The target is the nitrogen fixation protein NifZ: MTEGRFPKYRRGQRVKAAIDLINDGSFPNTEPDGIVLGAGATGEIVRVAIHTEADVPIYTVDFGVQLLIGCFEEEITVL

The starting nanobody, numbered sequentially along its chain, is: EVQLVESGGGLVQAGGSLRLSCVASGINANLGFMAWYRQPPGNERDWVATILRSDLYYADSVKGRFTVSRDNAKNTLYLQMNSLEPEDTATYYCWDFVYQIWGQGTLVTVSS

Computed backbone of the complex, before any changes:
């Protein structure tokens, strides 16, 4: 087990969506249960945050067309 | 530009309840990664509660008394506060982890 939480990715890395990102109700401009972003879509990490109380990395990814999406670590992978 | 506006604060007696609202506006605004913080008078801003997609997290001091929810049709995050205590007196702020922005805050005063 690694000691403490360490984000796997960093700002500036190019990534792709590892899975279809399904609207869990948090995206008001997409149908409920609709696809917000398809697997394989590419983007760039523009922010990395750690929610210290939950010990969870949160990645802000720019997928283009002025679309910034918050992602969990397992929802993206490096190119 | 994404903006957050809190409302619903006010004066309430101990034991009472309030529901705070945080309305998000702007192109591509969403409520997936949000939190509530509060700043008691003369003190630092303290974490209260967080929603990450469907996962909910609460500070120990509010667990069982406060509930976070959202209404995506209204692009609004809620904080339901029950069993309020004088130590809950603070300005409450919503925070967006994605855009890293604060709202302007809404004051809650709990009298004993």
């Amino acid at each position: 087990m690694t000691e403490g939480r360490f984000p796997k990715y960093r700002r500036g890395q190019r990534v792709k969506a590892a899975i279809d990102l399904i609207n869990d109700g948090s995206f008001p401009n997409t149908e409920p249960d609709g696809i917000v972003l398809g697997a394989g879509a590419t983007g760039e990490i523009v922010r990395v945050a750690i929610h210290t109380e939950a010990d969870v990395p949160i990645y802000t990814v720019d997928f283009g067309v002025q679309l910034l999406i918050g992602c969990f670590e397992e929802e993206i992978t490096v190119l | 530009e994404v903006q957050l506006v809190e409302s619903g604060g006010g004066l309430v007696q101990a034991g009472g309840s309030l529901r705070l609202s945080c309305v998000a506006s702007g192109i591509n605004a969403n409520l997936g990664f949000m939190a509530w913080y509060r700043q008691p008078p003369g003190n630092e801003r303290d974490w209260v509660a967080t929603i990450l997609r469907s996962d909910l997290y609460y500070a120990d001091s509010v667990k069982g008394r406060f509930t976070v929810s959202r209404d995506n049709a209204k692009n609004t995050l809620y904080l339901q506060m029950n069993s309020l205590e004088p130590e809950d007196t603070a300005t409450y702020y919503c925070w967006d982890f994605v855009y890293q922005i604060w709202g302007q805050g809404t004051l809650v005063t709990v009298s004993s």

Structures and outcomes here are computed rather than measured, so every effect on binding is a prediction.

Trial 1. How does the starting nanobody fare with Phe33→Tyr/Ser54→Asp?

Result: It ranks lower, and both replacements are dropped. Tyr33 adds a hydrogen bond to the backbone of target Gly70 but loses phenylalanine's contact with Cys71. Ser54 only grazed target Asp24, and Asp54 finds no steady partner. Binder Arg53 also stops packing against Asp24, whose negative charge may repel the new aspartate.

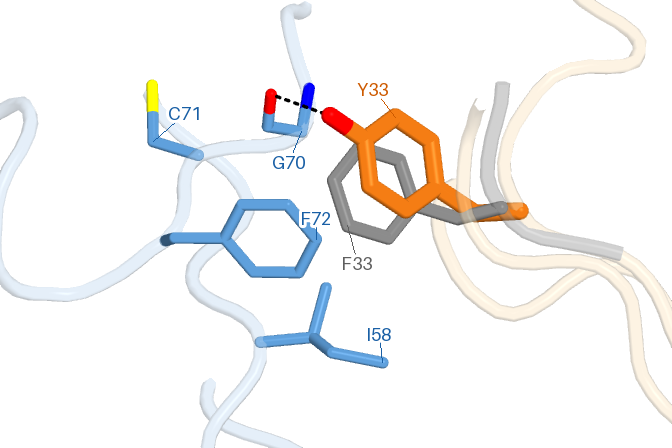
Phe33→Tyr, with the old side chain gray, the new one orange, and target Ile58, Gly70, Cys71 and Phe72 blue. In every panel, a dashed line is a polar contact in that particular model; the discussion ignores those that don't recur across predictions.

Trial 2. What does Leu31→Asn/Arg53→His do?

Result: The variant underperforms the starting design in silico. Position 31 brushes target Ser26 either way. His53 hydrogen-bonds to target Asp24 but gives up arginine's salt bridge with Glu75 and its bond to the Gly70 backbone. A shorter, mostly neutral side chain probably suits this acidic patch less well.

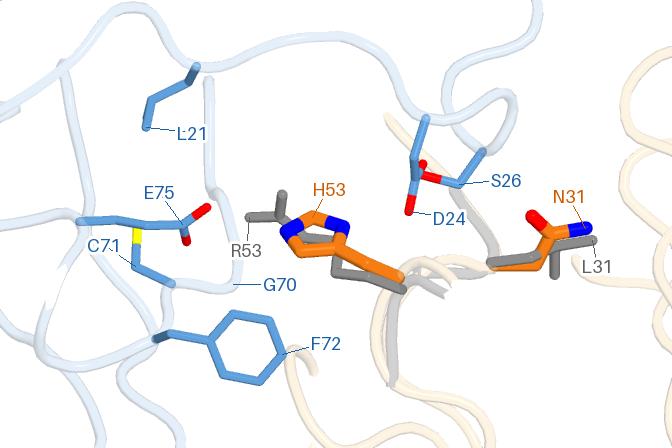
Leu31→Asn/Arg53→His near target Asp24, Ser26, Phe72 and Glu75.

Trial 3. How does Asn30→Gln/Gln100→Val compare?

Result: It ranks about level, so the starting design stays. Gln30 remains against target Phe27 and adds hydrogen bonds to the backbone of Leu68 and Gly70, while Val100 meets target Arg47 as glutamine did. Losses elsewhere, including binder Tyr99's contact with target Leu68, may offset the new bonds.

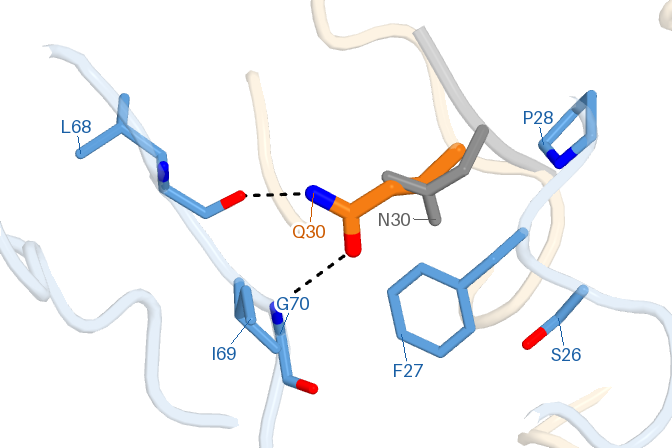
Asn30→Gln beside target Phe27, Leu68 and Gly70.

Trial 4. What follows from Ser54→Arg/Tyr99→Arg?

Result: The ranking is essentially unchanged, and neither replacement is kept. Arg54 reaches further than serine, lying against target Asp24 and forming a salt bridge with Asp33. Arg99 only skims target Leu68, where the tyrosine ring rested. A gain and a loss may be cancelling.

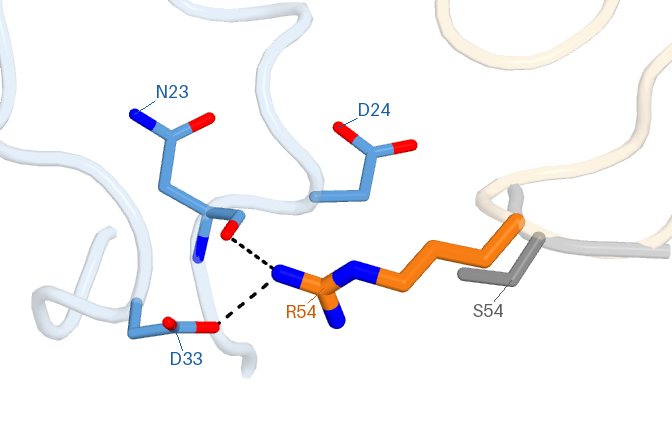
Ser54→Arg with target Asn23, Asp24 and Asp33.

Trial 5. Where does Asn28→Gln/Gln100→Gly rank?

Result: It ranks higher and becomes the best design so far. Gln28, one carbon longer, keeps the hydrogen bond to the backbone of target Gln66 and adds packing against Gln66 and Leu67. Gly100 gives up most contact with target Arg47, while the backbone of binder Phe97 gains a hydrogen bond to that arginine. Either replacement could be responsible.

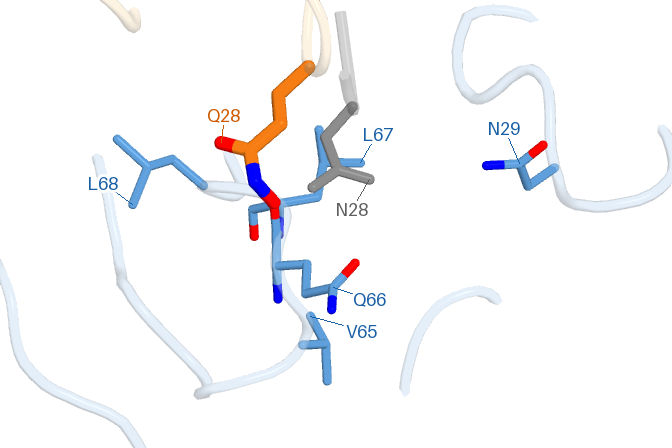
Asn28→Gln alongside target Gln66, Leu67 and Leu68.

Trial 6. With those carried forward, what does Arg53→Lys/Ser54→Arg bring?

Result: This pair outperforms the best design so far in silico and is kept. Lys53 loses the bond to the backbone of target Gly70 but preserves the Glu75 salt bridge and the contacts with Asp24 and Phe72. Where serine had no steady partner, Arg54 again engages target Asp24 and Asp33. A second positive charge plausibly suits these acidic residues, though its effect is not isolated.

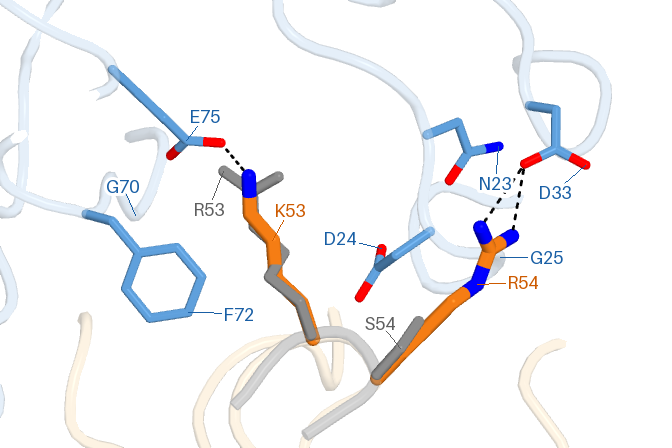
Arg53→Lys/Ser54→Arg among target Asp24, Asp33, Phe72 and Glu75.

Trial 7. What is the effect of Phe33→Ile/Phe97→Ile?

Result: The design ranks lower and is set aside. Both isoleucines still touch target Ile58, but position 33 loses target Cys71 and Phe72, and position 97 loses target His51. Binder Leu52 also sheds much of its packing. Isoleucine is hydrophobic, yet apparently cannot cover the surface that these rings span.

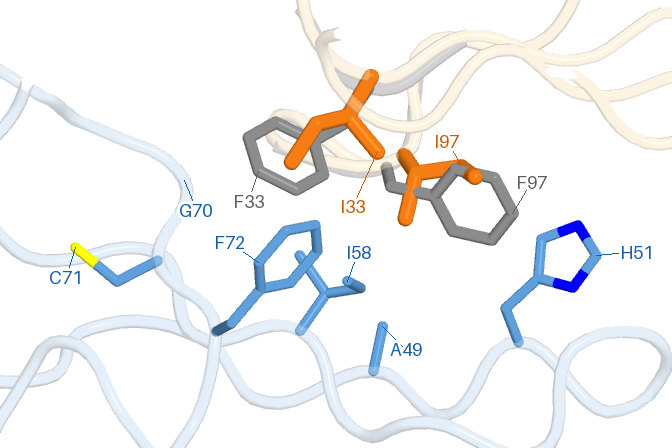
Phe33→Ile/Phe97→Ile near target His51, Ile58, Cys71 and Phe72.

Trial 8. How does Tyr57→Phe/Val98→Arg fare?

Result: It roughly ties with the best design so far and is not adopted. Phe57 rests on target Ala54 as tyrosine did. Arg98 keeps valine's backbone hydrogen bond to target Thr60, trades packing there for Gly70, and bonds to the Leu68 backbone. Binder Asn30 shifts from target Phe27 to Ser26. These exchanges bring no clear net gain.

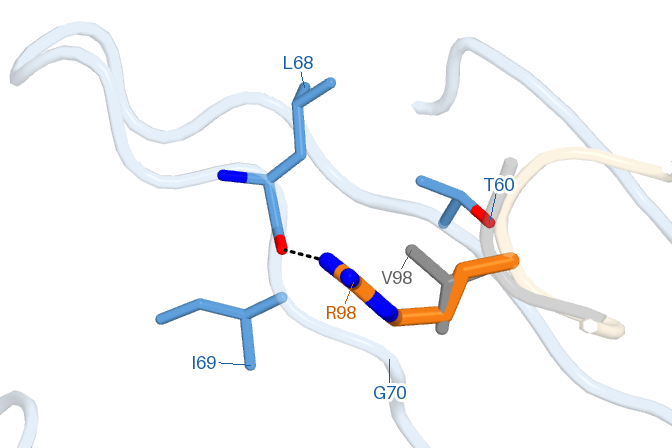
Val98→Arg beside target Thr60, Leu68 and Gly70.

Trial 9. What happens with Thr50→Tyr/Asp55→Met?

Result: The variant underperforms in silico. Tyr50 reaches target Ala54 and Met55 settles against target Phe72, which aspartate only grazed. However, threonine's hydrogen bond to target His51 disappears, with binder Tyr37 bonding there instead, and binder Leu52 loses target His51 and Val56. The bulky ring may disturb its neighbours' fit.

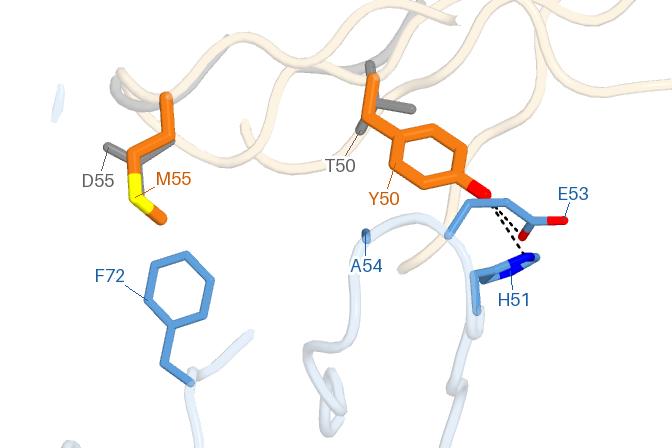
Thr50→Tyr/Asp55→Met with target His51, Ala54 and Phe72.

Trial 10. Where does Lys53→Asn/Phe97→Gly place the design?

Result: It ranks far lower. Neutral Asn53 cannot keep the salt bridge with target Glu75. Gly97 retains the backbone bond to target Arg47 but has no side chain to cover His51 and Ile58. Binder Phe33 also loses target Gly70, Cys71 and Phe72, suggesting that the hydrophobic centre loosens more widely.

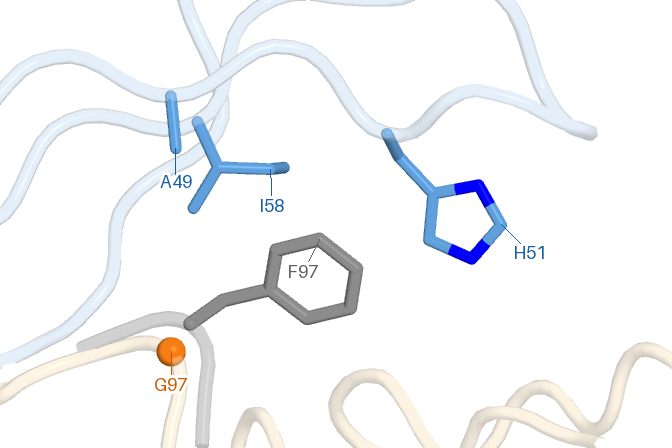
Phe97→Gly near target Ala49, His51 and Ile58.

Trial 11. What comes of Leu52→Arg/Tyr57→Asn?

Result: In silico, the pair underperforms. Arg52 keeps leucine's contacts with target Ile58 and Phe72 but loses His51 and Val56, and Asn57 loses tyrosine's hold on target Ala54. Polar side chains seem a poor match for this largely nonpolar surface.

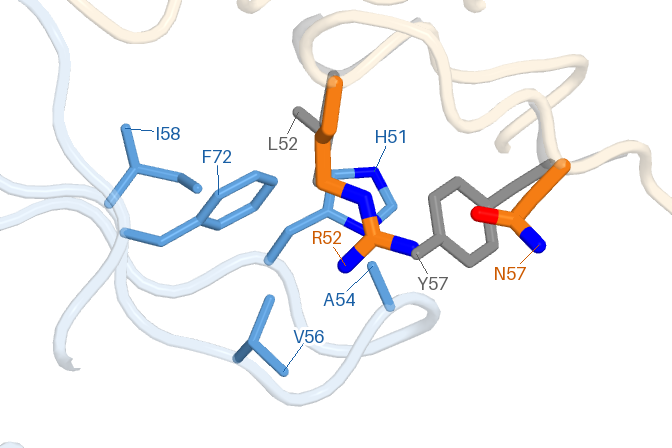
Leu52→Arg/Tyr57→Asn around target His51, Ala54, Val56, Ile58 and Phe72.

Trial 12. How does Val98→Arg/Tyr99→Phe compare?

Result: It ranks higher, and both replacements join the best design so far. Arg98 again reaches target Gly70 and bonds to the Leu68 backbone, which valine's side chain cannot do. Phe99 keeps tyrosine's packing against Leu68, and binder Gln28 now engages that residue too. Since Arg98 gave only a tie in trial 8, the benefit may depend on the combination around Leu68.

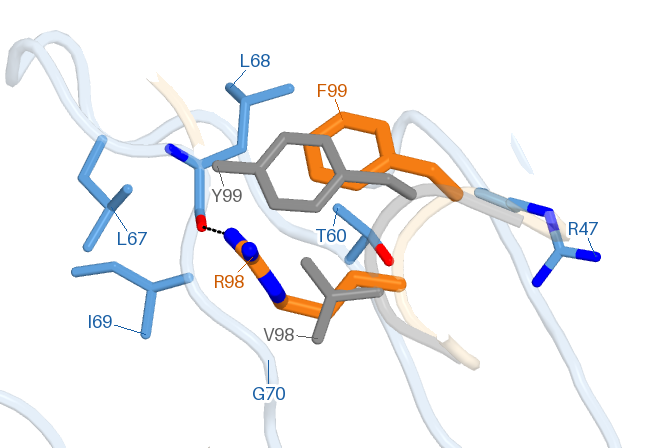
Val98→Arg/Tyr99→Phe beside target Thr60, Leu68 and Gly70.

Trial 13. What does Arg54→Gly/Gly100→Glu do?

Result: The design underperforms in silico. Glu100 gains a salt bridge with target Arg47 and packing against Ala49, but Gly54 forfeits arginine's contacts with target Asp24 and Asp33. The new charge pair apparently fails to repay the loss at the acidic loop.

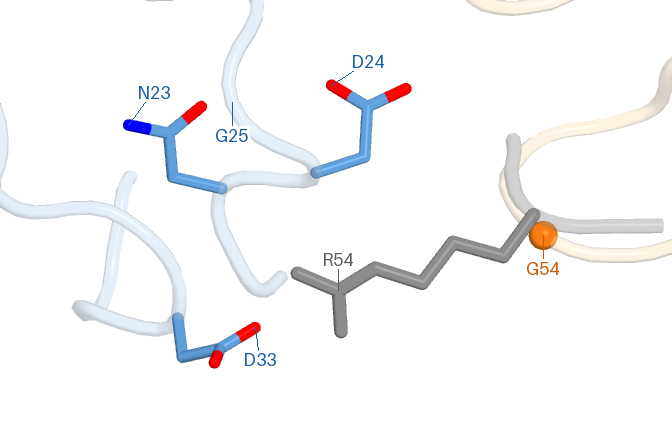
Arg54→Gly near target Asp24 and Asp33.

Trial 14. How does Lys53→Arg/Arg98→Val rank?

Result: Lower, so Lys53 and Arg98 stay. Arg53 keeps the salt bridge with target Glu75 and regains the Gly70 backbone bond. Val98 loses the bond to the backbone of target Leu68, and binder Asn30 loses its hold on target Leu67 and the Ser26 backbone. The contacts point toward position 98 without proving it responsible.

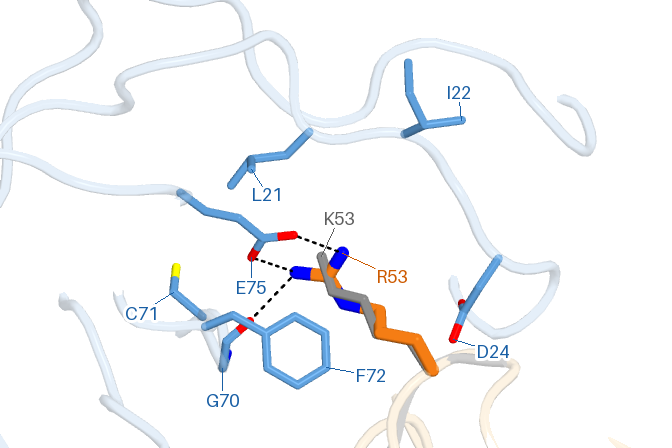
Lys53→Arg with target Asp24, Gly70, Phe72 and Glu75.

Trial 15. What is the outcome of Asn30→Leu/Leu31→Ser?

Result: It underperforms by a wide margin in silico. Asn30 hydrogen-bonded to both the side chain and backbone of target Ser26 and touched Leu67, whereas Leu30 merely brushes Ser26. Position 31 remains peripheral. Binder Arg70 also loses its salt bridge with target Asp24, so the damage may extend through the surrounding polar network.

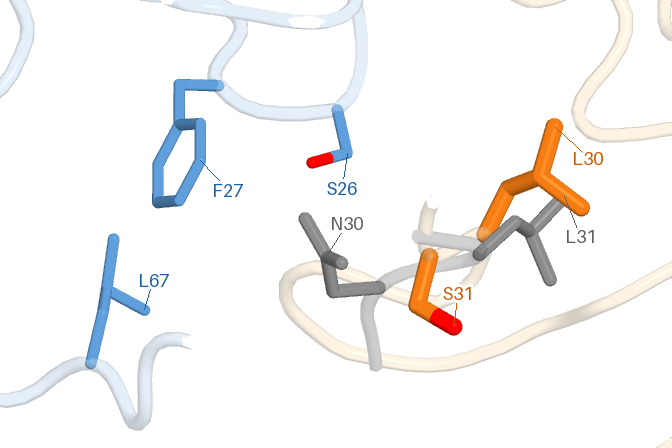
Asn30→Leu/Leu31→Ser beside target Ser26, Phe27 and Leu67.

Trial 16. What happens with Gly32→Asn/Phe99→Tyr?

Result: The variant ranks lower. Asn32 gains a hydrogen bond to target Ser26, which glycine hardly touched, but binder Asn30 loses its bond to that side chain, so the asparagines may compete. Tyr99 only grazes target Leu68, although tyrosine packed there in earlier designs, which argues against blaming its hydroxyl alone.

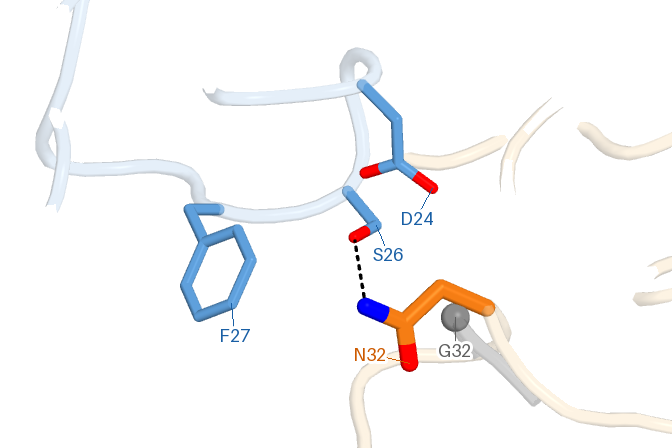
Gly32→Asn near target Asp24, Ser26 and Phe27.

Trial 17. How does Gln28→Asn/Arg98→Val fare?

Result: It ranks much lower. The shorter Asn28 loses the hydrogen bonds to the backbone of target Gln66 and Leu68, and Val98 also lets go of Leu68. Binder Asn30 loses target Ser26 and Leu67. Trial 14 shares Arg98→Val and falls less, suggesting that glutamine's reach matters here.

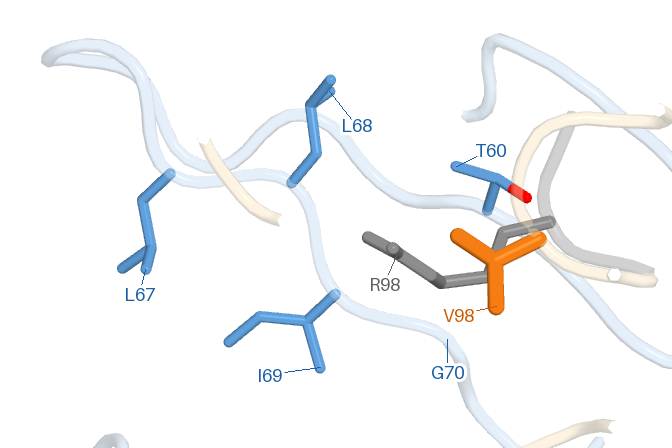
Arg98→Val with target Thr60, Leu68 and Gly70.

Trial 18. What follows from Leu52→Val/Arg54→Leu?

Result: This pair underperforms in silico. Val52 still touches target Phe72 but no longer reaches Val56 or Ile58. Leu54 lies against target Asp24 without arginine's hydrogen bond or its salt bridge to Asp33. Lost reach and lost charge may both contribute.

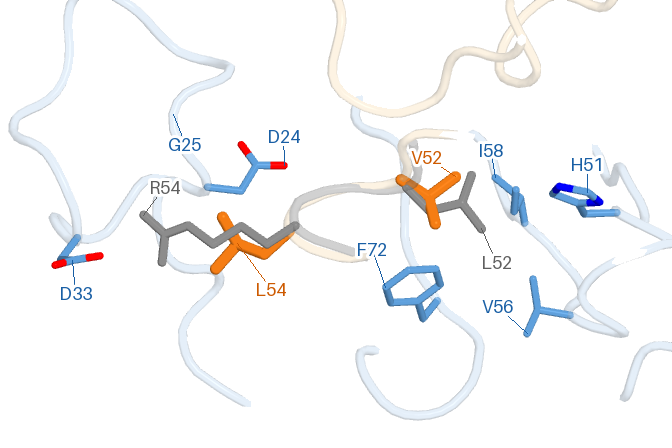
Leu52→Val/Arg54→Leu among target Asp24, Asp33, Val56, Ile58 and Phe72.

Trial 19. Where does Lys53→Asn/Gly100→Ser rank?

Result: It ranks lower. Asn53 keeps its packing but again lacks the salt bridge with target Glu75. Ser100, like glycine, hardly meets target Arg47, and binder Phe97 loses its backbone bond there. The steeper fall in trial 10 hints that removing the Phe97 ring carries its own cost, though the parent designs differ.

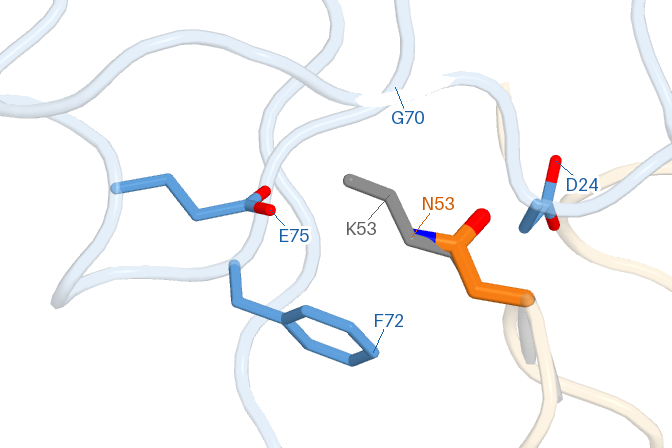
Lys53→Asn beside target Asp24, Phe72 and Glu75.

The best design overall comes from trial 12, carries Asn28→Gln/Arg53→Lys/Ser54→Arg/Val98→Arg/Tyr99→Phe/Gln100→Gly, and ranks far higher than the start, with a confidently predicted interface. Its sequence is: EVQLVESGGGLVQAGGSLRLSCVASGIQANLGFMAWYRQPPGNERDWVATILKRDLYYADSVKGRFTVSRDNAKNTLYLQMNSLEPEDTATYYCWDFRFGIWGQGTLVTVSS

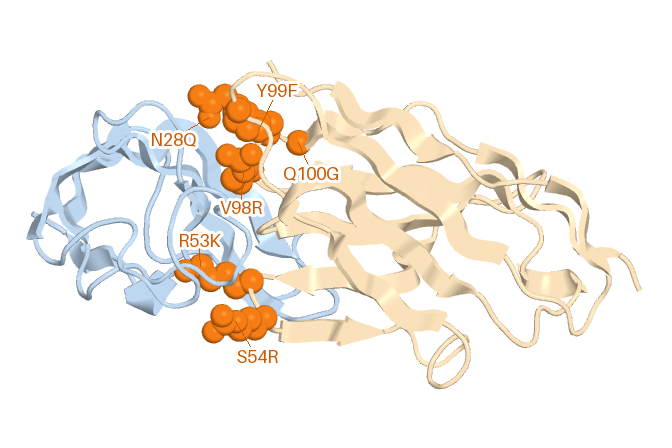
The whole final complex, with NifZ pale blue, the nanobody pale orange, and side chains that differ from the start as orange spheres.

Against NifZ, the predictions favor a hydrophobic centre in which binder Phe33, Leu52 and Phe97 together cover target His51, Val56, Ile58 and Phe72, with a small Thr50 hydrogen-bonding to His51. They favor positive side chains facing the target's acidic residues: binder Lys53 with Glu75, Arg54 with Asp33, and Arg70 with Asp24. They also favor hydrogen bonders of suitable length, with binder Gln28 and Arg98 reaching the backbone of target Leu68 and binder Asn30 meeting target Ser26. The preferred combination includes Phe99 against target Leu68, a ring at position 57 and glycine at 100.

Because replacements come in pairs, these individual preferences remain inferences. The predictions argue against shrinking the central hydrophobic side chains, adding charge at binder position 52, removing positive charge at 53 or 54, crowding 32 or 50, and disrupting the hydrogen bonds made at 28, 30 and 98.